# Design review: an antibody Fv against a Microvirga DUF6894 protein

The target was a DUF6894 domain-containing protein from Microvirga.

Target sequence: MPKYFFNIVLDGQSTLDGLGQPFPDEITARAHARHLTLLLADRCRDPMNSFVAVSGMDGRLIFKVAFQPSETQT

Starting Fv, numbered sequentially along each chain: VH: QVQLQQSGAELVKPGASVKLSCTPSGFTYSDLDIQWVKQRPEQGLEWIGRIIIKNGNTKYDPKFQGKATITADTSSNTAYLQLSSLTSEDTAVYYCASLDWGYEDFKFKVYWGQGTTVTVSS VL: DIEMTQSPSSLGVSVGEKVTMSCKSSQNLFNIFNQKNGLAWYQQKPGQSPKLLIYWASTRASGVPDRFTGTGSGTDFTLTISSVKAEDLAVYYCQQLLQLPLTFGAGTKLELK

This is the structural model for those sequences.
């Protein structure tokens, strides 16, 4: 299964996933990135400097997900 | 089933080089992450490094930089471990391994090759 | 690098005894990306490749007898064999699965008294 590498940036502090996490495709990896932003939302004090960046096995950035999903309730 | 087949035993002289192979079979994915592990006689396991076969990206334990070179051939789906400037301290069994887990159930899967014995002897 | 410390280095036992062995890491092994403690336990018998026993600190691998139990979190982990059998005589290794290099402990050898 392809691996995706998650970089969690909370309030400017970066935590790198050097191991990688397996997902069948980018859609499922993106859903996991959104889940991480929700899971860690209570720890986020500066949403403007907080995100999850996801890279593929070739080292290229695929997407970022911001830490403000709970503030966009409609 | 899923298997990692390793090359045969090596008897080599000090100062030589040796190249070991690890060929996966039965895997449903081509994006394999192959780990290399050293075990000296009557000693523990040491992680050497890993390679992503698809693109050749490698990571090494700093202790093995300059000693070990990990490569892959995507056409044969084979990973290689080359050991240079061999000494008696390189006498060991060398394993390849593949680690994976399910994205929903987190069911962990590890597959070990059978090991390749390298003996460095004058 | 994360240092893994196993104790004791060897342990003499009789068949039927309960045994415990320790694995301690120099860093917290909780993986925030997957919410698991990144620790595996392996059994290795002479002349064989390692065999997975326990993953994510406490989950038994398929086919592993329920007499094997992994416990612990963070930096302190324990493997317990509730009633040792002769076939359990082996060396046991822990490995951290948090970050590269994926370091092993030095092992605990289980041998007959």
């Amino acid at each position: 299964m392809p691996k995706y590498f998650f970089n969690i940036v909370l309030d400017g502090q970066s935590t790198l996933d050097g191991l990688g996490q397996p997902f069948p495709d980018e859609i499922t990896a993106r859903a996991h990135a959104r889940h991480l932003t929700l899971l860690l939302a209570d720890r986020c004090r500066d949403p403007m400097n907080s995100f999850v960046a996801v890279s593929g096995m070739d080292g290229r950035l695929i997407f970022k997900v911001a830490f403000q999903p709970s503030e966009t309730q409609t | 089933q899923v298997q990692l087949q390793q090359s045969g035993a090596e008897l080599v002289k000090p100062g030589a080089s040796v190249k070991l192979s690890c060929t996966p079979s039965g895997f449903t994915y081509s994006d394999l992450d192959i780990q290399w592990v050293k075990q000296r006689p009557e000693q523990g396991l040491e992680w050497i490094g890993r390679i992503i076969i698809k693109n050749g990206n490698t990571k090494y334990d700093p202790k093995f930089q300059g000693k070990a070179t990990i490569t892959a051939d995507t056409s044969s789906n084979t990973a290689y471990l080359q050991l240079s400037s061999l000494t008696s301290e390189d006498t060991a069994v060398y394993y390849c391994a593949s680690l994976d887990w399910g994205y929903e159930d987190f069911k962990f899967k590890v597959y070990w090759g059978q090991g390749t014995t390298v003996t460095v002897s004058s | 690098d994360i240092e893994m410390t196993q104790s004791p280095s060897s342990l003499g036992v009789s068949v039927g005894e309960k045994v415990t062995m320790s694995c301690k890491s120099s860093q917290n092994l909780f993986n925030i990306f997957n919410q698991k403690n990144g620790l595996a336990w392996y059994q290795q018998k002479p002349g064989q490749s390692p065999k997975l026993l326990i993953y994510w600190a406490s989950t038994r691998a398929s086919g592993v007898p329920d007499r094997f139990t992994g416990t612990g979190s963070g930096t302190d982990f324990t493997l317990t064999i509730s009633s040792v059998k002769a076939e359990d005589l082996a060396v046991y290794y822990c490995q951290q699965l948090l970050q590269l290099p994926l370091t092993f402990g030095a092992g605990t050898k289980l041998e007959l008294k």

All structures and binding effects described here were predicted by computation, not measured.

## 1. VL p.Phe33Ile

The VL p.Phe33Ile variant was predicted to bind about as well as the starting design, which remained the running best. In CDR-L1, isoleucine kept phenylalanine's contacts with target Phe6, Asp17 and Gln21 and its backbone hydrogen bond to target His32. It lost target Ile8, Thr15 and Leu16, suggesting that the ring's wider reach added little.

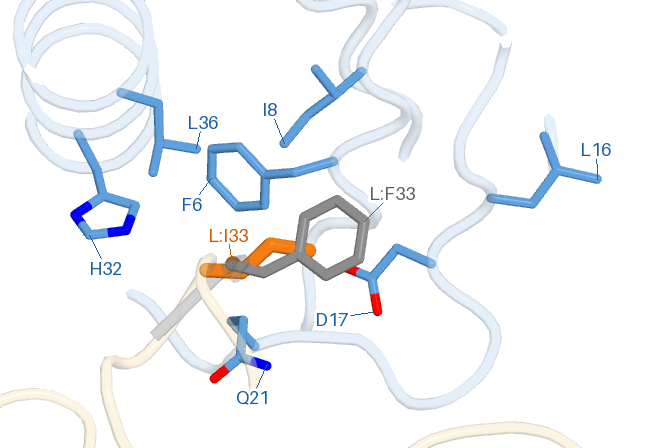
VL p.Phe33Ile near target Phe6, Gln21 and His32, with the old side chain gray, the new one orange and target residues blue. In every panel, a dashed line is a polar contact in that particular model; the text follows the consensus of the predictions, so the two can differ.

## 2. VL p.Phe33His

With VL p.Phe33His, the binder was modelled as holding the target more firmly, and it became the running best. Histidine lay against target Phe6, Gln21 and Leu36, and its hydrogen bond to target His32 replaced the backbone one. Elsewhere, VH Arg50 gained a hydrogen bond to the backbone of target Gly18. A compact polar ring plausibly suited this partly polar patch.

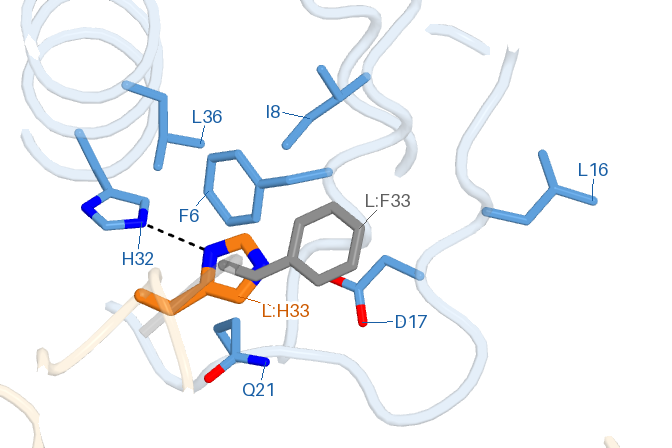
VL p.Phe33His near target Phe6, Gln21, His32 and Leu36.

## 3. VL p.His33Ser

Built from the running best, VL p.His33Ser was the weaker predicted binder and was dropped. Serine made a backbone hydrogen bond to target His32 but lost the packing against target Phe6, Gln21 and Leu36. Polarity without enough bulk was apparently insufficient.

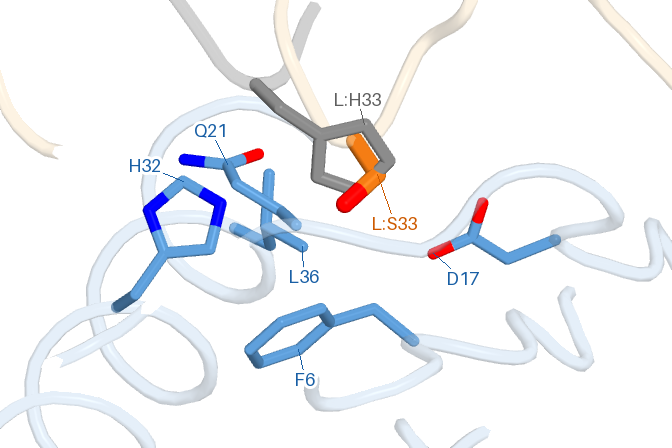
VL p.His33Ser near target Phe6, Gln21, His32 and Leu36.

## 4. VL p.Leu100Arg

The VL p.Leu100Arg swap was predicted to leave the binder far less able to bind, and was discarded. This CDR-L3 leucine had rested on target Gly18. A long, charged side chain may have fitted poorly against that loop, but the variant could not be placed reliably, so the cause remained uncertain.

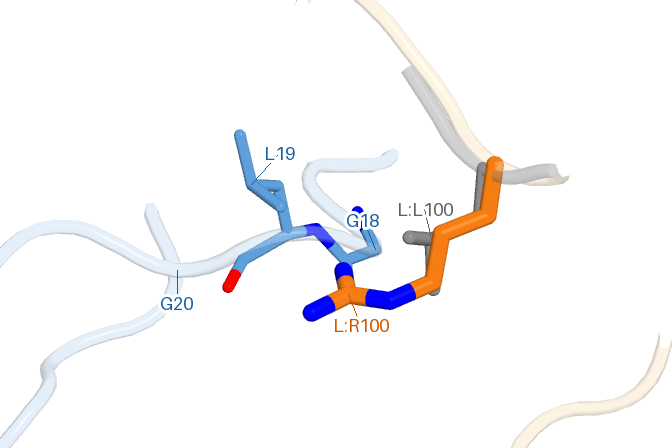
VL p.Leu100Arg, laid onto the earlier design's pose, near target Gly18, Leu19 and Gly20.

## 5. VL p.Leu102Gly

With VL p.Leu102Gly, the computed hold on the target was firmer, and the swap joined VL His33 in the running best. Leucine in CDR-L3 had touched target Leu19, whereas glycine made no lasting contact. VH Tyr103 meanwhile regained a contact with target Met1. Removing bulk may have let neighbouring loops settle better.

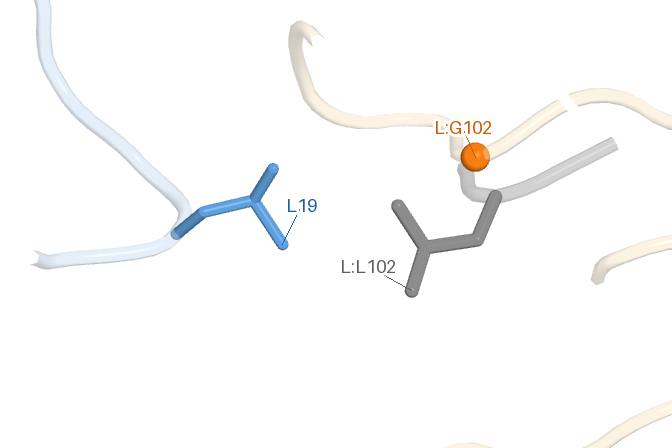
VL p.Leu102Gly beside target Leu19.

## 6. VH p.Asp31Met and p.Trp101Leu

The variant combining VH p.Asp31Met and p.Trp101Leu was a far weaker predicted binder than the running best and was dropped. In CDR-H1, methionine lost aspartate's contact with target Met57. In CDR-H3, leucine kept target Pro22 but exchanged target Leu19 for Lys3. VH Asn55 also lost its hydrogen bond to the backbone of target Met57. Either swap could have been responsible.

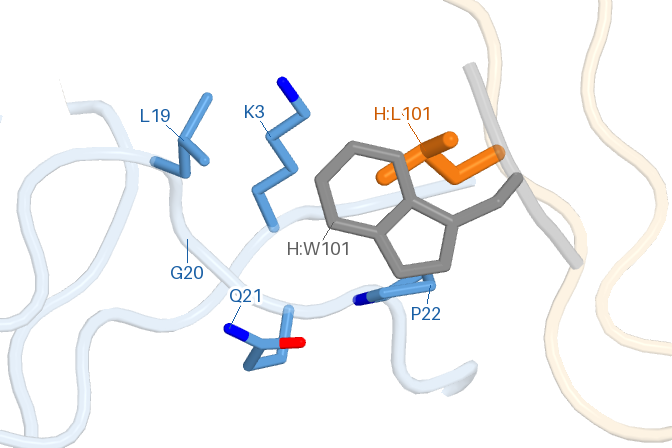
VH p.Trp101Leu near target Lys3, Leu19 and Pro22.

## 7. VL p.Ile32Leu and p.His33Trp

Together, VL p.Ile32Leu and p.His33Trp were expected to weaken binding greatly, and neither was kept. The isoleucine had contacted target Leu36 and Leu40, while the histidine had hydrogen-bonded to target His32. No dependable pose emerged. Tryptophan may have crowded this helical face, but the two CDR-L1 effects could not be separated.

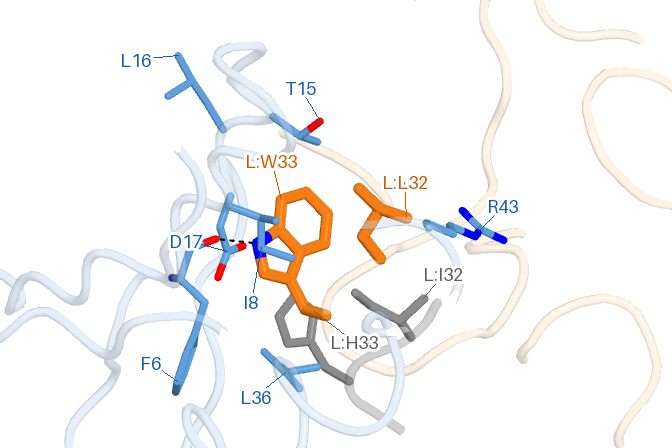
VL p.Ile32Leu and p.His33Trp near target Phe6, Ile8 and Leu36.

## 8. VL p.Gly102Phe

With VL p.Gly102Phe, the binder was modelled as holding the target far less firmly, so glycine stayed. Phenylalanine restored contact with target Leu19, but VH Arg50 lost its bond to target Gly18, VH Ile52 left target Phe5, and VH Asn55 left target Asp58. Since glycine had also outperformed leucine, bulk here seemed to disturb the wider interface.

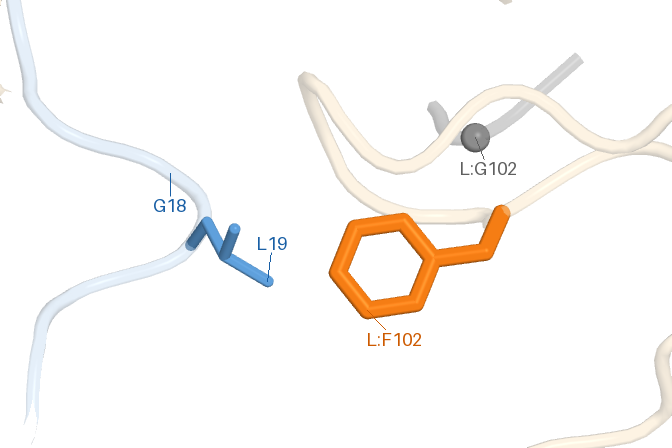
VL p.Gly102Phe beside target Gly18 and Leu19.

## 9. VL p.Asn31Thr

Made from the running best, VL p.Asn31Thr was a much weaker binder in the prediction and was set aside. The CDR-L1 asparagine had only grazed target Gln21, and the variant had no trustworthy pose. Contacts did not explain the loss, though asparagine may have supported the loop's shape.

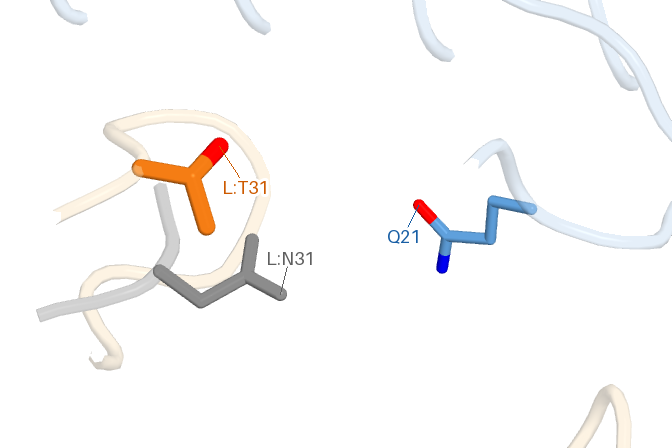
VL p.Asn31Thr beside target Gln21.

## 10. VH p.Tyr29His and p.Asp31Phe

The VH p.Tyr29His and p.Asp31Phe variant was predicted to be far less able to bind and was dropped. In CDR-H1, histidine only brushed target Met1, as tyrosine had. Phenylalanine kept aspartate's contact with target Met57 and added target Met1 and Pro2. These contacts did not account for the decline, and neither swap was tested alone.

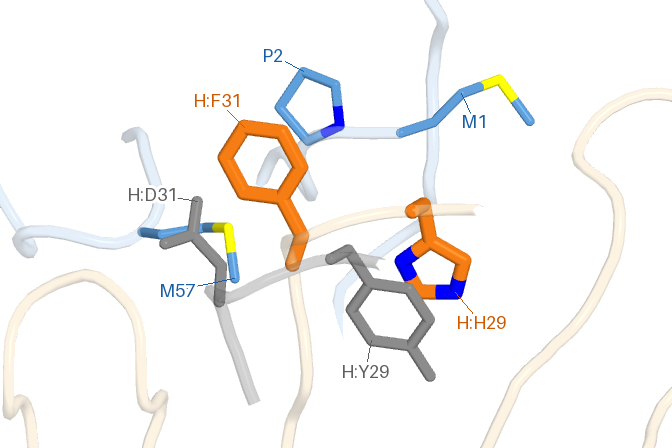
VH p.Tyr29His and p.Asp31Phe near target Met1, Pro2 and Met57.

## 11. VH p.Tyr103Trp and VL p.Leu100Ser

With VH p.Tyr103Trp and VL p.Leu100Ser, the computed hold was far weaker, and the running best stood. In CDR-H3, tryptophan kept target Met1, Phe23 and Pro24 and added Thr28. Serine scarcely reached target Gly18 and Leu19, which leucine had covered, and VH Arg50 lost its bond to target Gly18. A need for VL Leu100 would fit variant 4 too, but the tryptophan could not be excluded as a cause.

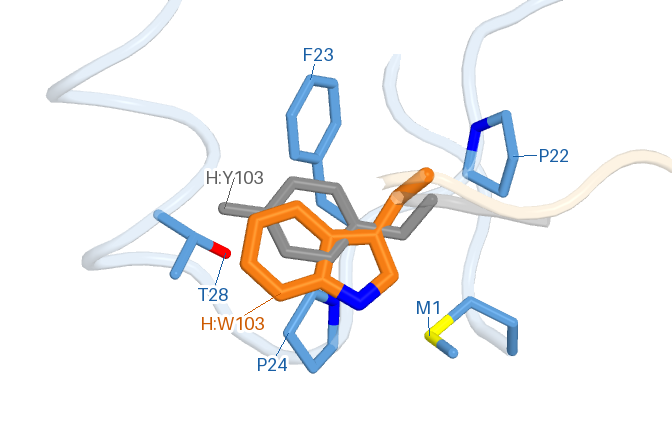
VH p.Tyr103Trp near target Met1, Phe23, Pro24 and Thr28.

## 12. VL p.His33Tyr

The VL p.His33Tyr variant was a far weaker predicted binder than the running best and was discarded. Histidine had fitted among target Phe6, Gln21 and Leu36 while bonding to target His32. The longer tyrosine perhaps could not match that geometry, although its complex was too uncertain to show this.

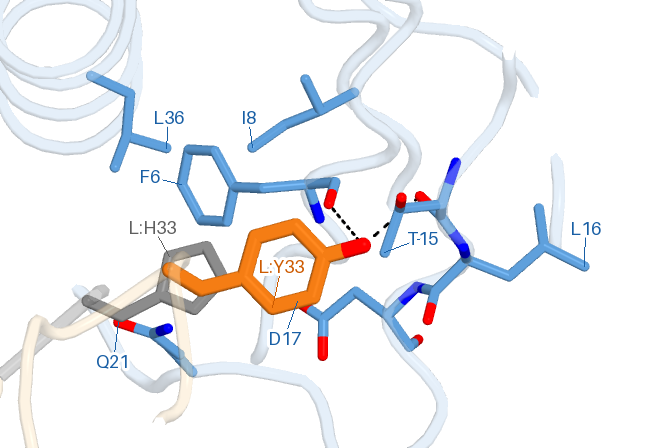
VL p.His33Tyr near target Phe6, Gln21 and Leu36.

## 13. VH p.Asn55His and p.Gly102Ser

The VH p.Asn55His and p.Gly102Ser swaps were expected to leave binding about unchanged and were not carried forward. In CDR-H2, histidine lay against target Met57 and Asp58 but lost asparagine's hydrogen bond to the target Met57 backbone. VH Asn57 picked up such a bond, possibly compensating. The CDR-H3 serine, like glycine, only skimmed target Pro22.

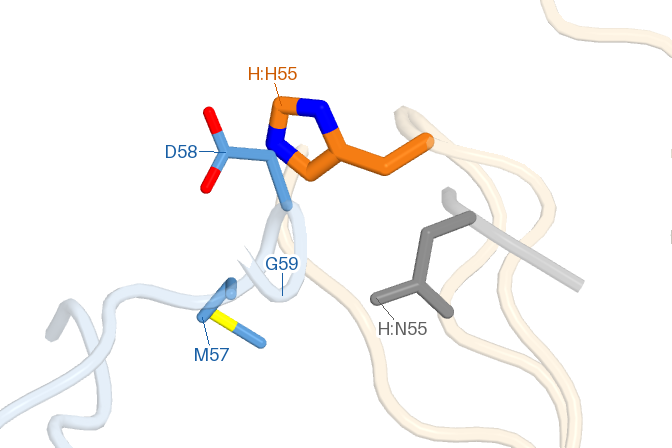
VH p.Asn55His near target Met57, Asp58 and Gly59.

## 14. VL p.His33Phe

With VL p.His33Phe, the binder was predicted to hold the target much less firmly, so histidine stayed. Phenylalanine again spread across target Ile8, Thr15, Leu16 and Asp17, but lost target Leu36 and reverted to a backbone hydrogen bond with target His32. As in variant 2, histidine's fit appeared to matter more than broad coverage.

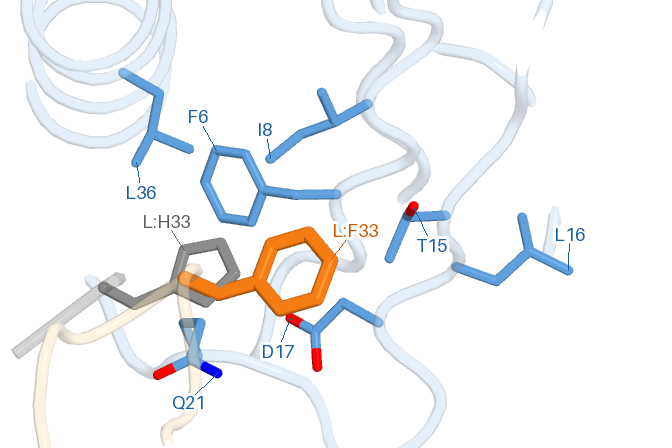
VL p.His33Phe near target Phe6, Ile8, Thr15 and Leu36.

## 15. VH p.Ile52Phe and VL p.His33Ile

The variant with VH p.Ile52Phe and VL p.His33Ile was the stronger predicted binder and became the running best. In CDR-H2, phenylalanine kept target Phe5 and added target Met57, both good partners for an aromatic ring. VL Ile33 contacted target Phe6, Asp17 and Gln21, lost target Leu36, and made a backbone hydrogen bond to target His32.

VH Asn57 gained a hydrogen bond to the target Met57 backbone and VL Asn34 one to target Gln21, while VH Arg50 lost its bond to target Gly18. Isoleucine's neutral showing in variant 1 hinted at a role for VH Phe52, but neither swap was isolated in this background.

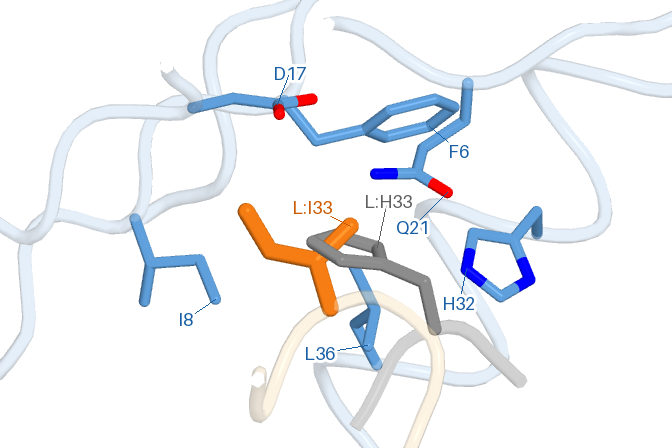
VL p.His33Ile near target Phe6, Asp17, Gln21 and His32.

## 16. VH p.Asp31Gly

The VH p.Asp31Gly variant was modelled as about equally able to bind, leaving the running best unchanged. Aspartate had rested against target Met1, Pro2 and Met57, whereas glycine only brushed these and target Lys3. That CDR-H1 packing apparently contributed little, or a new contact between VH Trp101 and target Leu19 offset its loss.

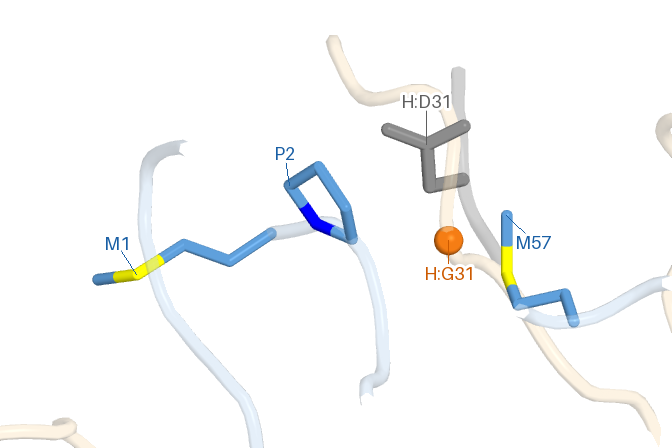
VH p.Asp31Gly near target Met1, Pro2 and Met57.

## The overall best design

Variant 15 was best overall, differing from the start by VH p.Ile52Phe, VL p.Phe33Ile and VL p.Leu102Gly. It was predicted to bind far better than the starting design, with moderate confidence in its modelled interface.

Final sequence: VH: QVQLQQSGAELVKPGASVKLSCTPSGFTYSDLDIQWVKQRPEQGLEWIGRIFIKNGNTKYDPKFQGKATITADTSSNTAYLQLSSLTSEDTAVYYCASLDWGYEDFKFKVYWGQGTTVTVSS VL: DIEMTQSPSSLGVSVGEKVTMSCKSSQNLFNIINQKNGLAWYQQKPGQSPKLLIYWASTRASGVPDRFTGTGSGTDFTLTISSVKAEDLAVYYCQQLLQLPGTFGAGTKLELK

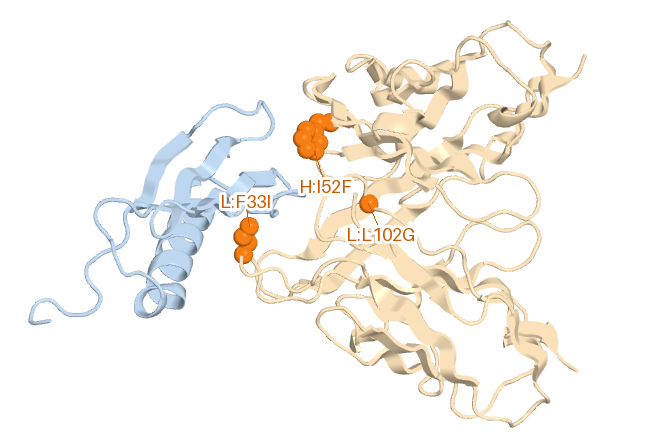
The whole final complex, with the target pale blue, the binder pale orange and side chains that differ from the start as orange spheres.

## What this target wants from a binder

In VH, the predictions favored a design with aromatic side chains against largely nonpolar surfaces: VH Phe52 on target Phe5 and Met57, VH Trp101 on target Gln21 and Pro22, and VH Tyr103 on target Met1, Phe23, Pro24 and Thr28. VH Asp33 formed a salt bridge with target Lys3, and VH Asn57 bonded to the target Met57 backbone. None of these positions was varied alone.

In VL, they favored a medium-sized residue at position 33, facing target Phe6, Gln21 and His32: histidine, or isoleucine when paired with VH Phe52. Around it, VL Ile32 and Gln35 met target Leu40 and Leu39 respectively, and VL Asn34 bonded to target Gln21. Near target Leu19, the preferred arrangement was leucine at VL 100 and glycine at VL 102.

The predictions disfavored serine or large aromatics at VL 33, bulk at VL 102, arginine at VL 100 and threonine at VL 31. Large hydrophobic residues at VH 31 also fared poorly, though only paired swaps tested them. Extra contact alone was an unreliable guide to better predicted binding.